# Substitutions in a minibinder against a bacterial NYN domain-containing protein

The target was an NYN domain-containing protein from Bacteria.

Target sequence: MRDKETIAVFIDADNAPAQKIDKVLSELARYGVVNIRKAYGNWKNQNLKPWEDVLHEFAIQPIQQFDLTKGKNATDMALVIDVMDVLYTKDIDVICLVSSDCDFTPLVTRTLADGKFVIGFGERKAPLAFVNSWREKSTFSFC

Starting binder sequence: SRIERMRRIAERLAEIVERLAEENPDASEEEFERLVEREWEREFGGDRFFKRFYPFFRYLMRKYFRAVLAERQ

All structures and binding outcomes here were computed, not measured.

## 1. F49L and Y64Q

Predicted affinity increased with F49L and Y64Q, and this candidate replaced the starting design as the parent for further substitutions. Both positions lay in binder helix 3. Leucine 49 kept the phenylalanine's contact with target Y88, while position 64 exchanged packing against target L68 for a glancing contact with N73. Binder R7 also gained contact with target I81. Neither substitution could be credited alone.

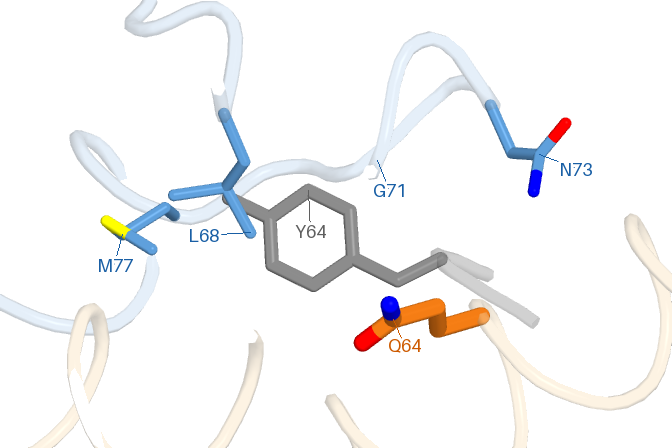
Y64Q, with the old side chain in gray, the new one in orange, and target L68, G71, N73 and M77 in blue. These views use one predicted model apiece and draw its polar contacts as dashes; the text goes by what most predictions agree on, which may be fewer bonds.

## 2. A10P and R52Q

With A10P and R52Q, the parent remained by far the better predicted binder. A10, in helix 1, had rested against target M77, and R52, in helix 3, had formed a salt bridge with target D114. The candidate could not be placed reliably on the target. Proline may have distorted the helix, and neutral glutamine could not preserve the ion pair.

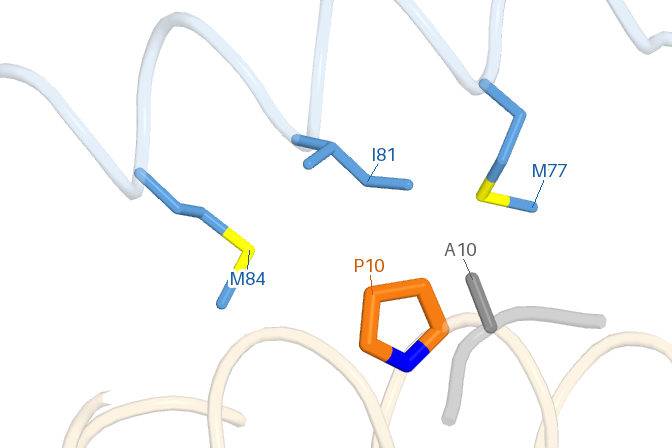
A10P beside target M77, I81 and M84.

## 3. R2Y

R2Y was computed to reduce affinity and was discarded. Near the start of helix 1, arginine had paired with target D85 and touched Y88 and T89. Tyrosine retained that packing and formed hydrogen bonds to D85 and T89, but the salt bridge disappeared, as did contact between binder M6 and target I81. The bulky ring may have shifted the helix unfavorably, although the contacts did not settle the cause.

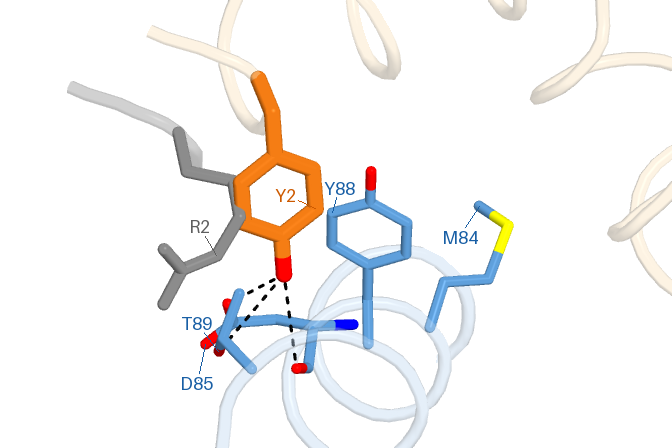
R2Y beside target D85, Y88 and T89.

## 4. E18M, F53P, Y59I and E71D

Against the parent, the combination of E18M, F53P, Y59I and E71D was predicted to bind far worse and was dropped. No dependable complex emerged. Binder F53 had covered target M84, L87 and Y88, while binder Y59 had touched target V80 and P106 and hydrogen-bonded to the D103 backbone. Binder E18 had contacted target K70, whereas E71 had no regular partner. Proline within helix 3 was a plausible but unisolated cause.

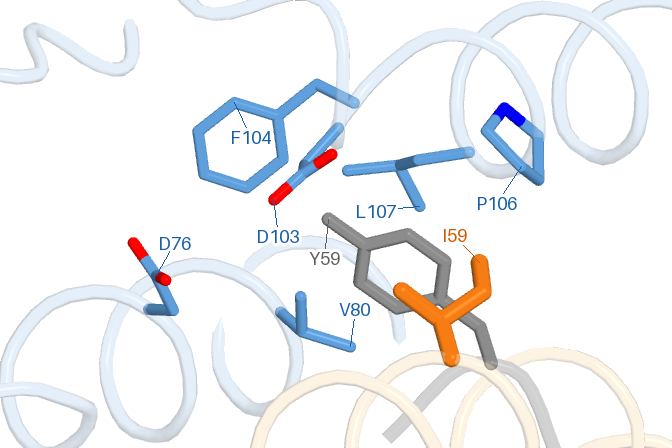
Y59I among target V80, D103, F104 and P106.

## 5. F56H

The F56H candidate's modelled affinity rose, and it became the parent. In helix 3, phenylalanine had contacted target V80, M84, L87, L107 and R110. Histidine kept V80, M84 and L87, and both packed against target L112 and hydrogen-bonded to its backbone. This single substitution suggested that the site favored a ring able to combine packing with a polar bond.

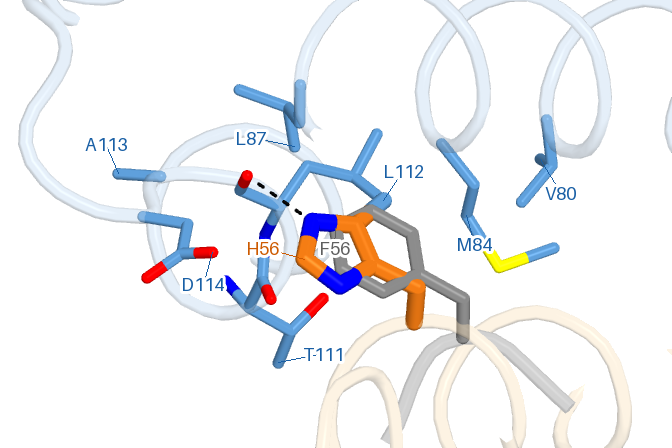
F56H among target V80, M84, L87 and L112.

## 6. R2E and F53Y

R2E with F53Y left the parent far ahead in predicted binding, and the pair was rejected. The candidate's position on the target was uncertain. Glutamate put a negative charge where arginine had paired with target D85, and tyrosine added a hydroxyl where phenylalanine had met target M84, L87 and Y88. Charge repulsion, burial of a polar group, or both could have been responsible.

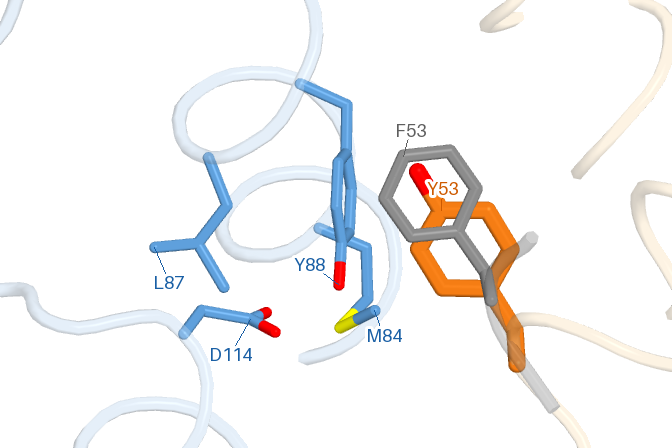
F53Y beside target M84, L87 and Y88.

## 7. H56F and L60K

Together, H56F and L60K greatly reduced predicted affinity and were not kept. No credible bound arrangement was found. Because H56F simply restored the sequence of candidate 1, which had formed a modelled complex, the collapse pointed to L60K. In helix 3, leucine had lain against target D76, M77 and V80. Lysine probably brought a charge into a largely nonpolar contact, a cost that nearby D76 did not appear to offset.

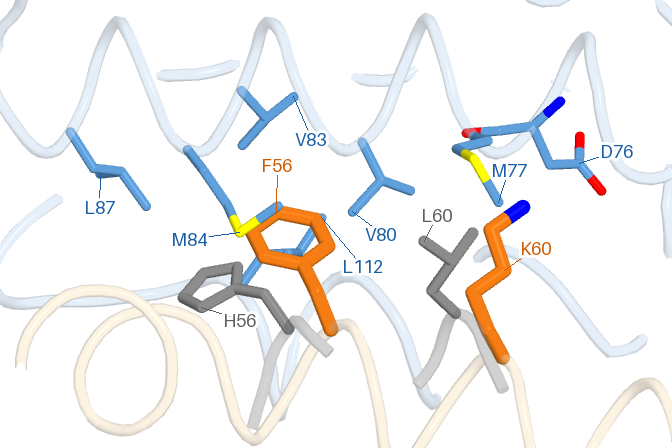
H56F and L60K laid onto the parent's pose, with target D76, M77, V80, M84 and L112.

## 8. R2P and A67E

Compared with the parent, R2P with A67E gave better predicted binding, and both were carried forward. Proline gave up the salt bridge to target D85 but packed against Y88 and T89. It was probably tolerated because the first turn of a helix does not need its backbone NH groups for helical hydrogen bonds. In helix 3, glutamate 67 reached target K72 and N73, where alanine had made no lasting contact. The two contributions were not separated.

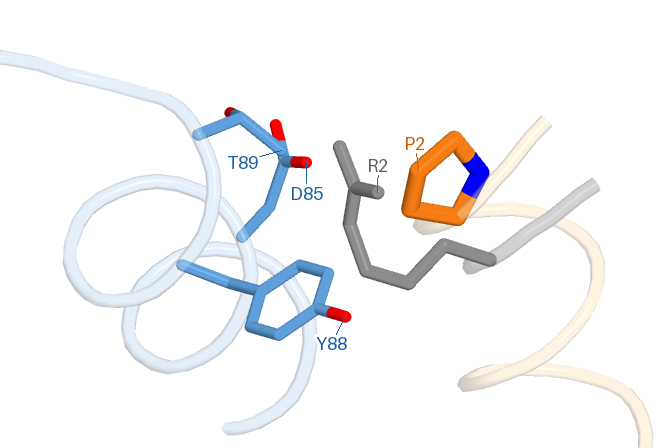
R2P beside target D85, Y88 and T89.

## 9. I3K, M6L, H56S and Y59F

With I3K, M6L, H56S and Y59F, computed affinity fell sharply, and the parent was retained. Lysine 3 traded contact with target I81 for a salt bridge to D82, close to the like-charged K38. Binder L6 and S56 each touched only target M84, and binder F59 lacked tyrosine's hydrogen bond to target D76. Serine's loss of packing against target V80 and L112, and of the L112 backbone bond, offered a likely but unproven explanation.

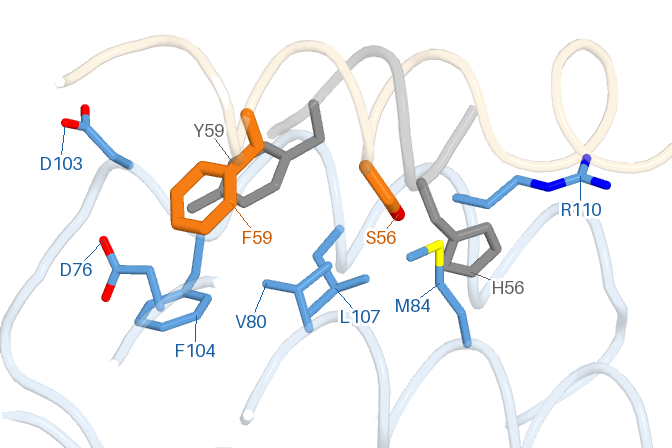
Y59F and H56S among target D76, V80, M84, D103 and F104.

## 10. I3K and Y59F

When only I3K and Y59F were introduced, the parent was still expected to bind far better and was kept. Binder I3 had contacted target I81 and D85, and binder Y59 had bonded to target D76 amid V80, F104, V108 and L112. The candidate yielded no trustworthy complex for comparison. Since binder H56 was intact, this pair could evidently do harm without H56S.

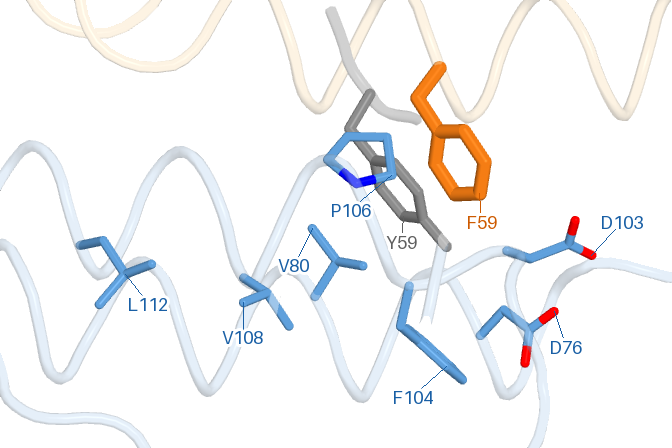
Y59F near target D76, V80, F104, V108 and L112.

## 11. V17I and F65I

V17I with F65I was roughly neutral for predicted affinity, so the parent stood. Neither position, in binder helices 1 and 3 respectively, touched the target consistently before or after substitution. Exchanging hydrophobic side chains outside the contact surface apparently mattered little.

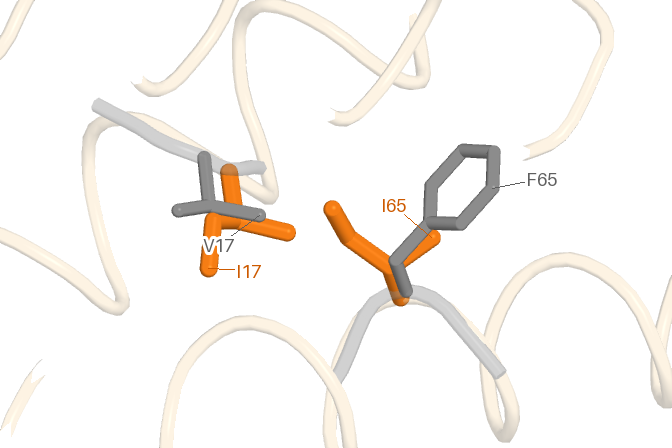
V17I and F65I, with no target residue near enough to be drawn.

## 12. M6Y, E11M, R52Q and Y59F

Relative to the parent, M6Y, E11M, R52Q and Y59F gave far worse modelled binding and were abandoned. The binding mode was unresolved. Binder M6 had fitted against target M84, D85 and Y88, where a rigid tyrosine might have been crowded, and binder E11 had touched target L68. R52Q and Y59F removed the groups that had paired with target D114 and D76. Any of these changes could have contributed.

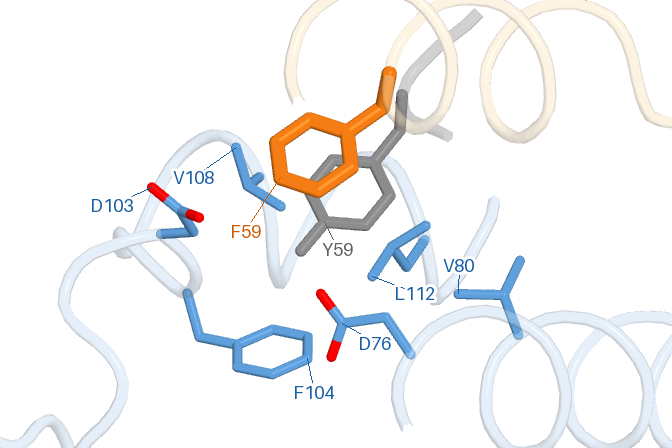
Y59F laid onto the parent's pose, near target D76, V80, D103 and F104.

## 13. E18D, L49Y, L60I and K63Y

Predicted affinity dropped steeply with E18D, L49Y, L60I and K63Y, and none was retained. The candidate had no reliable placement. In helix 3, K63 had formed salt bridges with target D76, D101 and D103, which tyrosine could not reproduce. That loss seemed the likeliest cause, although the other substitutions altered residues that had grazed target T69 (position 18) or packed against target Y88 (49) and D76, M77 and V80 (60).

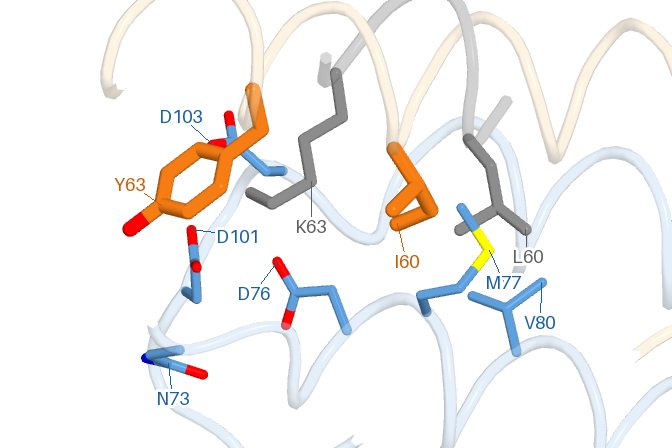
L60I and K63Y beside target D76, M77, V80, D101 and D103.

## 14. R7K, F57I, Y59Q and K63E

R7K, F57I, Y59Q and K63E left the parent in place as much the stronger predicted binder. No convincing complex was obtained. Glutamate 63 would have faced the target's aspartate cluster and was probably repelled, while glutamine 59 removed a ring from the hydrophobic surface around target V80 and F104. Binder R7 and F57 had contacted target I81 and M84 respectively, and their share in the result was unknown.

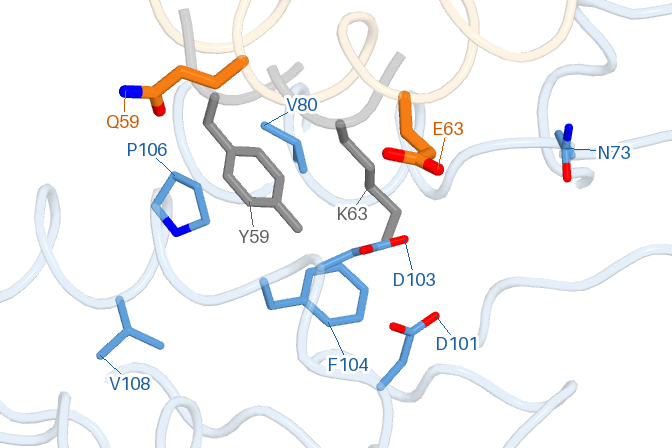
Y59Q and K63E near target V80, D101, D103 and F104.

## 15. F53Y and L60V

F53Y with L60V was computed to be strongly affinity-reducing and was set aside. The bound orientation was uncertain. Valine may have been too short to replace leucine against target M77 and V80, and tyrosine again brought a hydroxyl toward target M84, L87 and Y88. Both candidates containing F53Y had fared badly, but neither tested it alone.

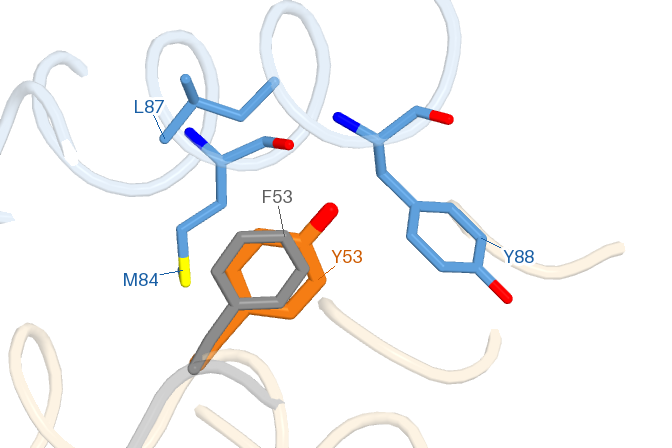
F53Y laid onto the parent's pose, beside target M84, L87 and Y88.

## 16. I3K, M6L, K51R and Y59F

Set against the parent, I3K, M6L, K51R and Y59F improved predicted binding, and this candidate became the parent. Binder K3 paired with target D82 despite nearby K38, and binder L6 kept contact with target M84. F59 lost the bond to target D76 but packed against V80, D103, F104, V108 and L112. Position 51 had no regular target partner as either lysine or arginine.

This sequence differed from candidate 9 only in having H56 and R51, which supported a role for the histidine. It differed from candidate 10 only by M6L and K51R, and the contacts did not explain that reversal.

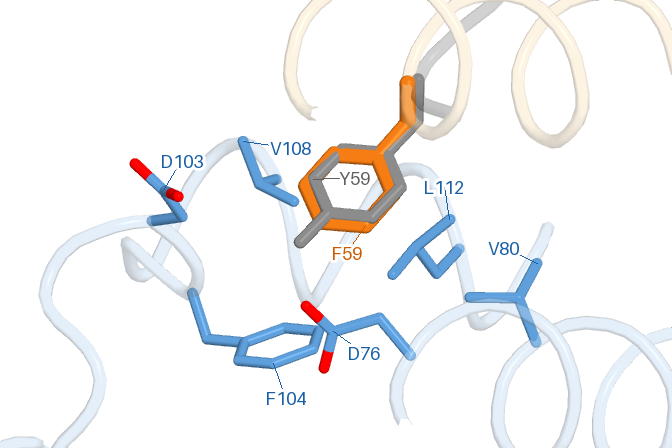
Y59F among target V80, D103, F104, V108 and L112.

## 17. F32L

Expected affinity was approximately maintained with F32L, which was not adopted. Neither side chain at this helix 2 position made a persistent target contact. A hydrogen bond from binder E67 to the backbone of target N73 disappeared at little apparent cost.

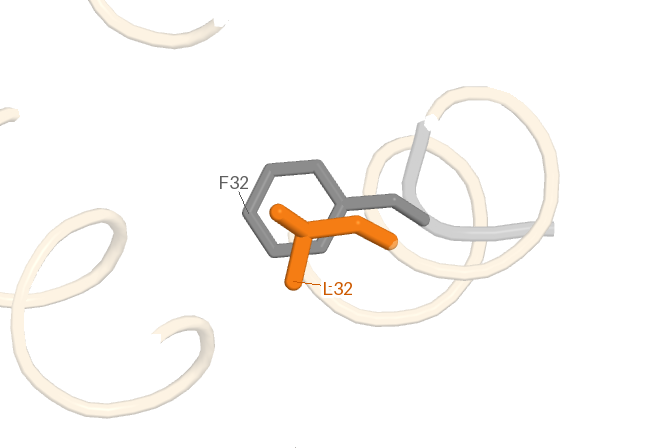
F32L, with no target residue close enough to be shown.

## The resulting design

Candidate 16 was the best overall, with a confidently modelled interface and far better predicted binding than the start. It carried R2P, I3K, M6L, F49L, K51R, F56H, Y59F, Y64Q and A67E.

Final binder sequence: SPKERLRRIAERLAEIVERLAEENPDASEEEFERLVEREWEREFGGDRLFRRFYPHFRFLMRKQFREVLAERQ

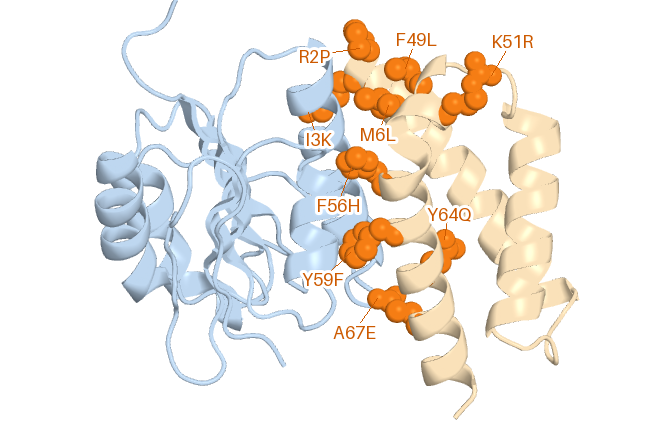
The final complex, with the target in pale blue, the binder in pale orange and side chains that differ from the start as orange spheres.

The predictions favored a binder whose helices 1 and 3 covered the target's hydrophobic stripe of M77, V80, I81, M84, L87 and Y88. The binder did so with aromatic rings at 53, 57 and 59, leucines at 6, 49 and 60, alanine at 10 and proline at 2. Histidine at 56, which combined packing with a bond to the target L112 backbone, was the only improvement isolated as a single substitution.

Around this core, the favored design placed complementary charges: binder K63 against target D76, D101 and D103, binder R66 against D103, binder R52 against D114, binder K3 against D82, and binder E18 against K70. Binder E67 bonded to the target backbone at K72 and N73.

The predictions argued most directly against lysine at binder position 60 and tyrosine at 2. Evidence from combined substitutions also disfavored proline within a helix, loss of the positive charge at 63, tyrosine at 53 and serine at 56. I3K and Y59F were favored only alongside M6L and K51R, so those four were best treated as a set.